Client: The target is a nucleotidyltransferase family protein from Oligoflexus.

Target sequence: MAIKISFDAQQLQEFCEEQKVKRLALFGSVLRDDFSPNSDIDVLVEFEEGQTPSLLWWPDMLERLSKIFGGRKVDLVTLKSLNPRLKPIVLAEAVNQYVQKR

Starting minibinder: QVEKRLKKIAQRILRESDFYYEEAKRALRYRRGDDEEDEEEARELLEDLEQLIQDARELLKLMEKEGVDREEYQQVRAMRRRLARLYRRFKRRQ

Predicted starting complex, target first:
């Protein structure tokens, strides 16, 4: 599915490199025709092993991602703590925007 | 501005704590600990619990300094104490 928003890919790459992100994907309404100017951006993230940031930095990460996605509210979920009942659904639809190269 | 930021951190810590608390409880009920996969899962859960306990501890220090909402402070404090008790039970079983 094509995503319904444009953003600066270099800024996302810099965020992911700084935060030790292994993979970042978009899912939810941003992939669908019902995506609107008021829609939140659903982001799935996976960090490098042992590199998950302290939750004390959570609001800062959200603010930076929001700026990257045009000021929209971001709902950031980690793969590690994703509700197990939702995990297959989210993983089947999610579209990678950043994947760390090895 | 500081109070609002601390409130967002608290909400996220409580959400993550609820998830990992239930995962650790499930592991205590159904795991034997003699399988390599179970040992790695247990180690990862202990690391996650330890990180959450430390994050909550640091948040509580910041909340005390800034004089934030008492109810939210007590929620974080109670969760940290619950996580600490579960962590000790889970670690002892290792």
């Amino acid at each position: 599915m094509a995503i319904k928003i444009s953003f600066d890919a270099q800024q996302l790459q810099e965020f992911c490199e700084e935060q030790k992100v292994k993979r970042l994907a978009l899912f939810g309404s941003v992939l669908r025709d019902d995506f609107s100017p008021n829609s939140d951006i659903d982001v799935l993230v996976e960090f490098e092993e042992g590199q998950t940031p302290s939750l004390l930095w959570w609001p800062d990460m959200l603010e930076r991602l929001s700026k990257i996605f045009g000021g929209r509210k971001v709902d950031l979920v980690t793969l590690k703590s994703l509700n197990p009942r939702l995990k297959p659904i989210v993983l089947a639809e999610a579209v990678n925007q950043y994947v760390q190269k090895r | 501005q500081v109070e609002k930021r601390l409130k967002k951190i608290a909400q996220r810590i409580l959400r993550e704590s609820d998830f990992y608390y239930e995962e650790a409880k499930r592991a205590l009920r159904y795991r034997r600990g003699d399988d390599e996969e179970d040992e790695e899962e247990a180690r990862e859960l202990l690391e996650d619990l330890e990180q959450l306990i430390q994050d909550a501890r640091e948040l509580l220090k910041l909340m005390e300094k800034e004089g934030v909402d008492r109810e939210e402070y007590q929620q974080v404090r109670a969760m940290r104490r619950r996580l600490a008790r579960l962590y000790r039970r889970f670690k002892r079983r290792q």

Consultant: All the structures and binding outcomes we discuss are computed predictions, not measurements.

Client: Does a binder with K8→Q, E16→P, F19→V and L52→V gain or lose affinity?

Consultant: It loses a great deal of predicted affinity. Originally, binder E16 hydrogen-bonds to target S81 and meets L55, while binder F19 rests against target K80 and S81. The mutant has no reliable pose. Proline may disrupt the first helix, but its effect isn't isolated.

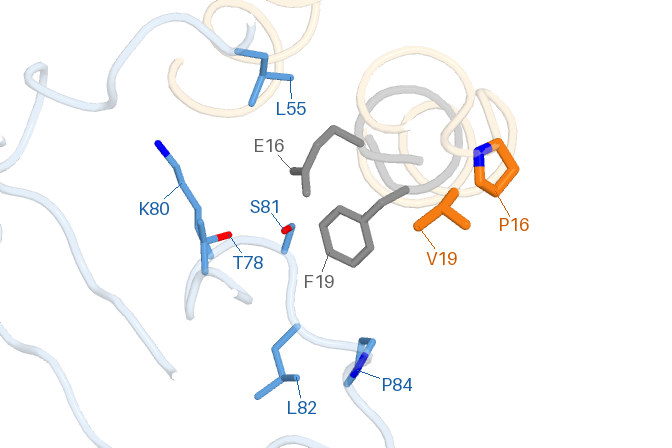
F19→V and E16→P overlaid on the earlier pose near target L55, K80 and S81, with old side chains gray, new ones orange and target residues blue. Each close-up shows one of several predicted models, with close polar atoms joined by dashes; a bond that most other predictions lack is treated as absent in the text.

Client: Suppose I swap in R5→Y, E16→G, F19→Y and E58→D. Is that an upgrade?

Consultant: No, a large predicted downgrade, with no dependable placement. Binder R5 normally forms a salt bridge with target D60 and a hydrogen bond to the L56 backbone. Tyrosine lacks that charge, and glycine removes binder E16's side chain; either could contribute.

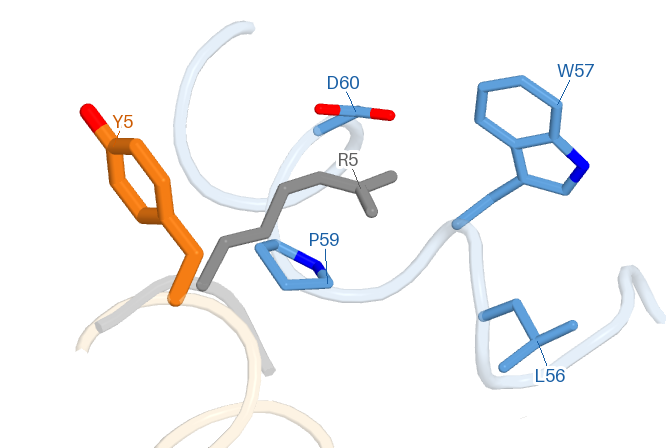
R5→Y overlaid on the earlier pose, beside target L56, P59 and D60.

Client: Will L83→V let the binder engage more strongly?

Consultant: No, less strongly in the model. Neither side chain at this third-helix position steadily touches the target, yet binder E16 and Y20 lose their contacts with target S81. Perhaps valine unsettles the helical bundle.

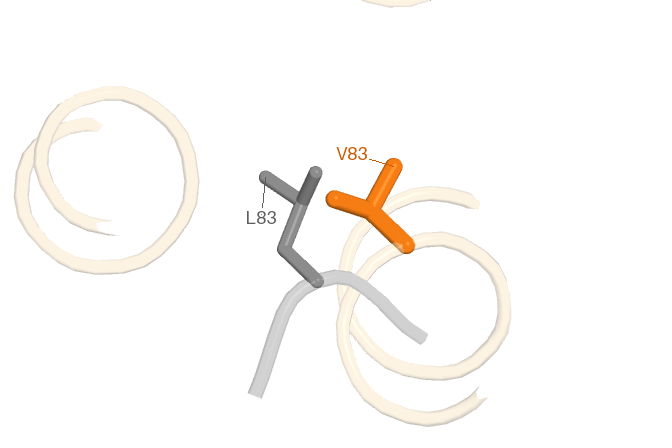
L83→V, with no target residue close enough to draw.

Client: Do R5→E, K8→S, R12→Q and D48→Y raise, lower or preserve binding?

Consultant: They sharply lower predicted binding, leaving the pose uncertain. Binder R5 and D48 lose the charges that pair with target D60 and K80, and the new glutamate may repel D60.

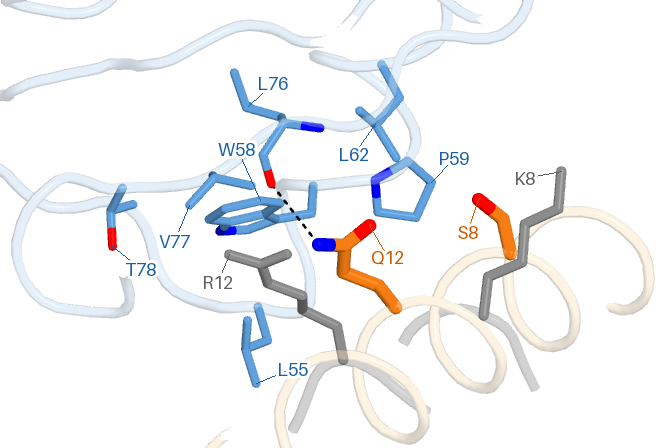
R12→Q and K8→S near target W58, P59 and L76.

Client: So if I introduce only R12→Q, does binding go down?

Consultant: Yes, it is predicted to drop steeply. Binder R12 lies against target W58 and hydrogen-bonds to the L76 backbone. Glutamine stays against W58 and bonds to it instead, which apparently cannot replace a long, positive side chain.

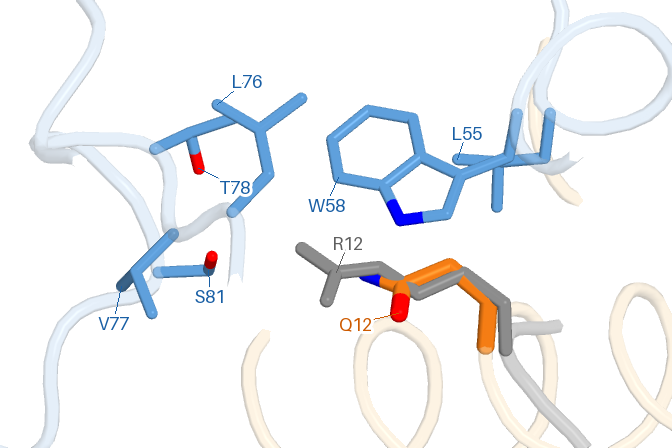
R12→Q beside target W58 and L76.

Client: Tell me whether the K8→I mutant gains or loses affinity.

Consultant: It gains predicted affinity and becomes the incumbent, the design that substitutions now build on. Binder K8 only grazes target P59, whereas isoleucine settles against it. A compact hydrocarbon plausibly suits that nonpolar ring better.

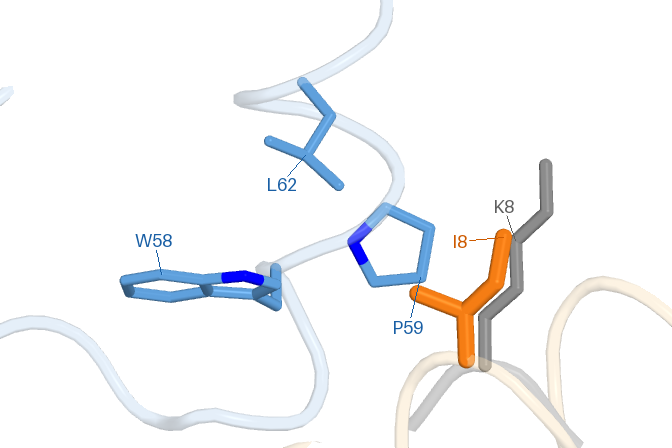
K8→I near target W58, P59 and L62.

Client: Would R12→Q be an upgrade on this incumbent?

Consultant: No, a predicted downgrade. Glutamine keeps contact with target L55 and W58 but again trades the L76 hydrogen bond for one to W58. A new salt bridge between binder R15 and target D75 doesn't make up the difference.

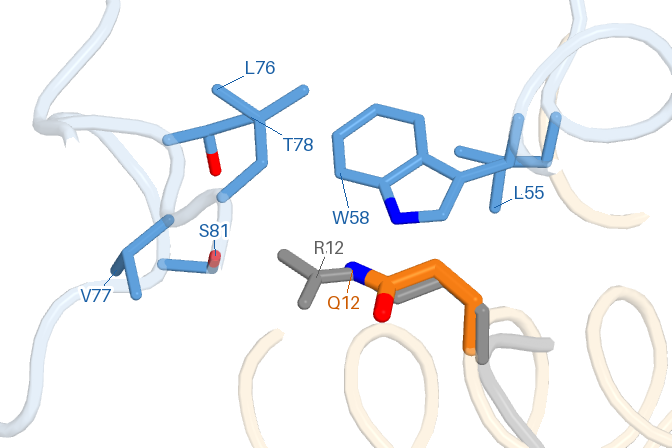
R12→Q among target L55, W58 and L76.

Client: Will R5→H, I8→V, F19→V and Q51→R make it engage more strongly?

Consultant: No, far less strongly, by prediction. Binder H5 bonds to target E63 but gives up arginine's links to D60 and L56. Binder V8 still meets target P59, while V19 no longer reaches target P84 and R51 only skims the surface. The losses at 5 and 19 are plausible causes.

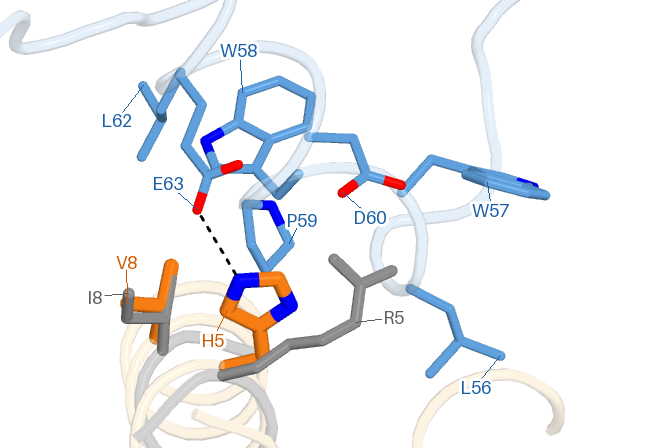
R5→H and I8→V near target P59, D60 and E63.

Client: Do R12→K, E47→R, Q54→R and M79→G raise, lower or preserve binding?

Consultant: They raise predicted binding, and all four join I8 in the incumbent. Binder K12 loses the bond to target L76 but stays positive and in contact with L55 and W58. In the second helix, binder 47 goes from no steady contact to a salt bridge with target E49. Binder E44 trades its unfavorable closeness to E49 for a salt bridge with target K80, and binder Q51 bonds to the target's T52 backbone. Binder 54 and 79 make no steady contact. Better charge matching may explain the gain, though no substitution is isolated.

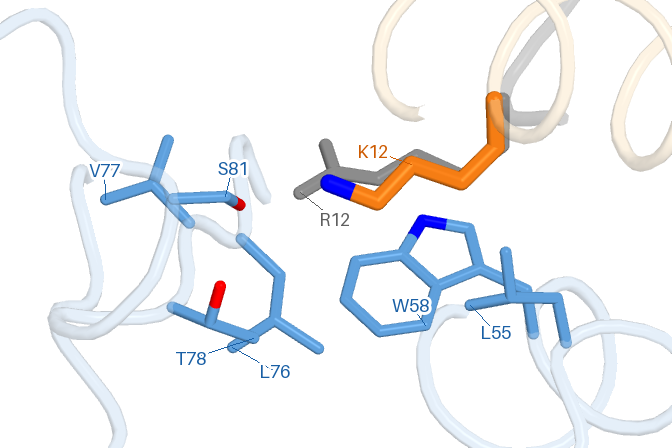
R12→K beside target L55, W58 and L76.

Client: If I introduce K12→Q, I13→F, F19→G and R57→E, does binding go down?

Consultant: Yes, predicted binding drops. Binder Q12 adds a hydrogen bond to target W58, and F13 still meets target L55, but G19 surrenders most of the ring's contact with target K80, S81 and P84. That, or the charge lost at 12, could be responsible.

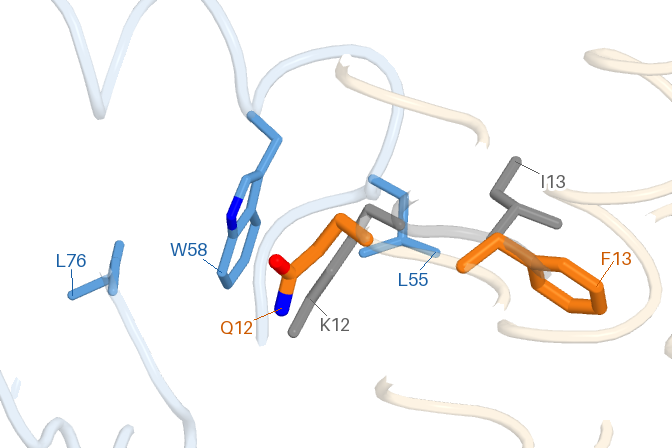
K12→Q and I13→F near target L55, W58 and L76.

Client: Does the mutant with R5→N, I9→L, K12→F and F19→L gain or lose affinity?

Consultant: It loses heavily in the prediction and cannot be placed with confidence. Four first-helix contact residues change together, including I9, which sits against target L56 and P59, so the blame can't be divided.

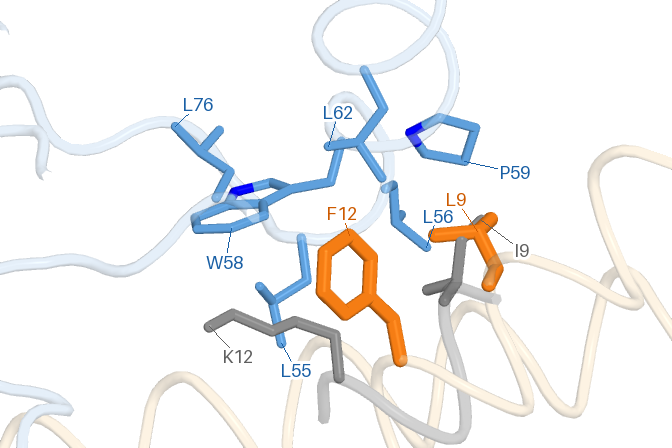
I9→L and K12→F near target L55, L56, W58 and P59.

Client: Suppose I swap in I8→E, F19→L, E44→Q and Q51→L. An upgrade?

Consultant: No, a large predicted downgrade. Binder E8 puts a charge against nonpolar target P59, and L19 keeps only target S81. Binder Q44 loses the salt bridge to target K80, while L51 cannot make glutamine's hydrogen bonds to the target backbone at T52 and P53.

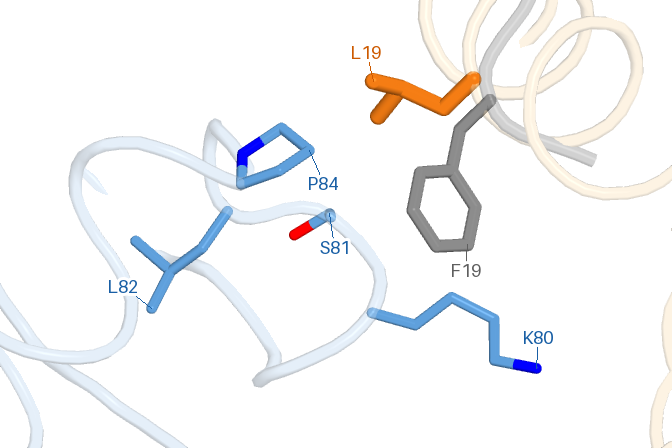
F19→L beside target K80, S81 and P84.

Client: Will F19→A alone let it engage more strongly?

Consultant: No, less strongly in the model. Phenylalanine spans the target loop at K80, S81 and P84; alanine just brushes the first two. Binder Y20 and D48 also lose packing there, suggesting the ring supports the neighboring contacts.

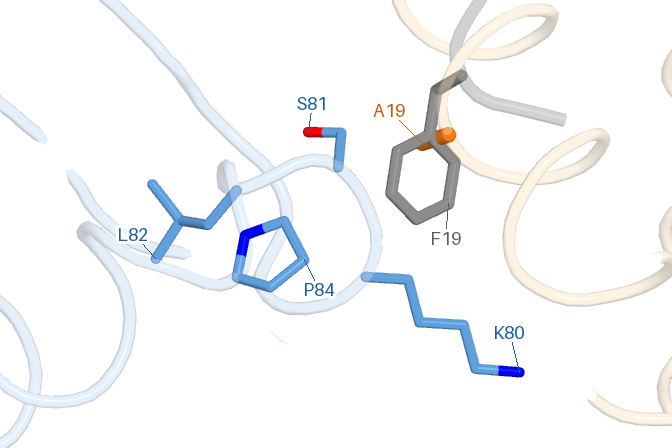
F19→A beside target K80, S81 and P84.

Client: Do I8→M, I9→W, Y20→W and E40→N raise, lower or preserve binding?

Consultant: They greatly lower predicted binding, and no trustworthy pose emerges. Tryptophan may be too bulky where binder I9 meets target L56 and P59, or where binder Y20 meets target S81. Removing binder E40's charge near target E49 doesn't rescue the combination.

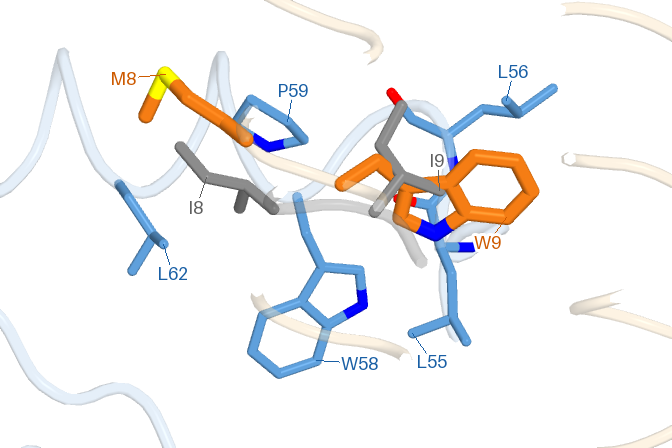
I9→W and I8→M near target L56, W58 and P59.

Client: If I introduce I13→L, E16→Q, E44→Q and L62→Y, does binding go down?

Consultant: Yes, it is predicted to fall sharply. Binder 13 and 16 still touch target L55, but the glutamines lose the hydrogen bond to target S81 and the salt bridge to K80. Binder 62 has no steady contact either way. A looser hold on that target loop is a plausible cause.

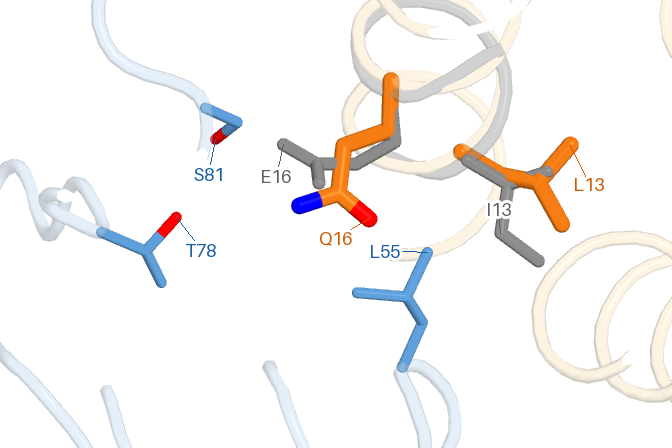
E16→Q and I13→L near target L55, T78 and S81.

Client: Does E22→R gain or lose affinity?

Consultant: Neither; predicted affinity is about unchanged, so the incumbent stays. This first-helix position makes no lasting target contact with either charge.

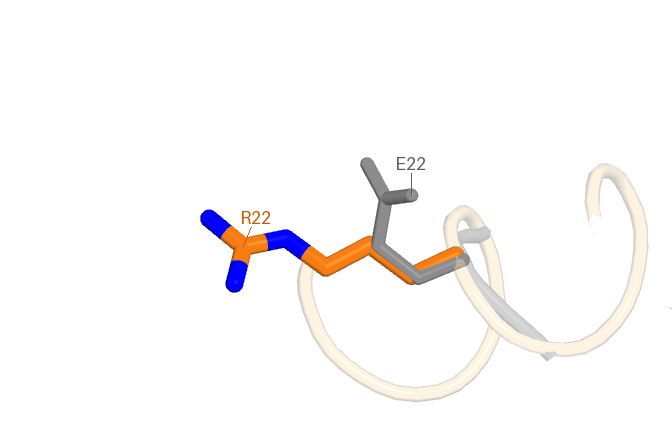
E22→R, with no target residue near enough to show.

Client: Would D69→S be an upgrade?

Consultant: No, more of a wash in the prediction, and it isn't kept. Neither aspartate nor serine in this binder loop steadily touches the target.

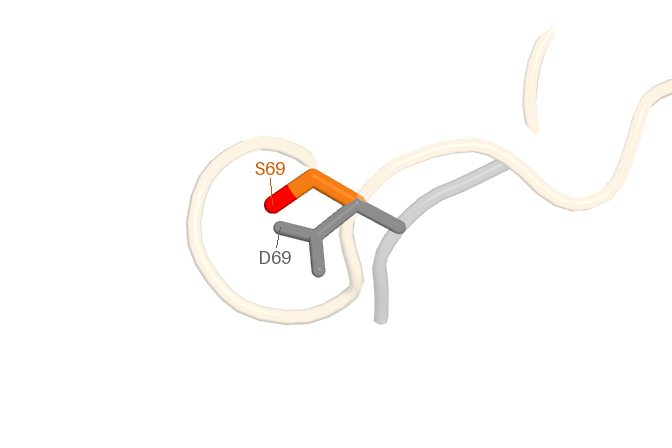
D69→S, with no target residue within drawing range.

Client: Which design is best overall?

Consultant: The incumbent carrying K8→I, R12→K, E47→R, Q54→R and M79→G. It is predicted to bind far better than the start, with a confidently modelled interface.

Final sequence: QVEKRLKIIAQKILRESDFYYEEAKRALRYRRGDDEEDEEEARELLRDLEQLIRDARELLKLMEKEGVDREEYQQVRAGRRRLARLYRRFKRRQ

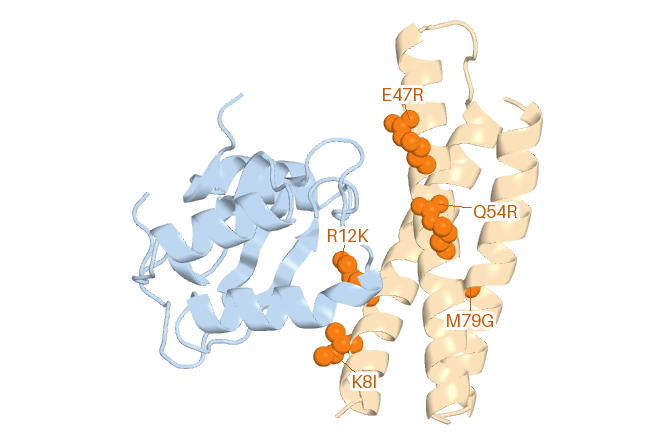
The final complex, with the target pale blue, the binder pale orange and side chains that differ from the start as orange spheres.

Client: What does this target want from a binder?

Consultant: The predictions favor compact hydrophobic side chains at binder 8, 9 and 13, against target L55, L56 and P59. Beside them, they favor arginine at 5 for target D60, and a long, positive residue at 12 along target W58. The target loop from K80 to P84 suits binder E16, F19 and Y20.

On the second helix, they favor acids at 44 and 48 for target K80, arginine at 47 for target E49, and hydrogen-bonding Q51 and D55 for the target stretch from T52 to L55. Among these positions, only 8, 12 and 19 have support from single substitutions; the rest depend on contacts or combined changes.

The predictions argue against glutamine at 12, shrinking F19, and shortening L83 even though it makes no steady target contact. Less directly, they also disfavor removing paired charges or putting proline or glycine into the first helix.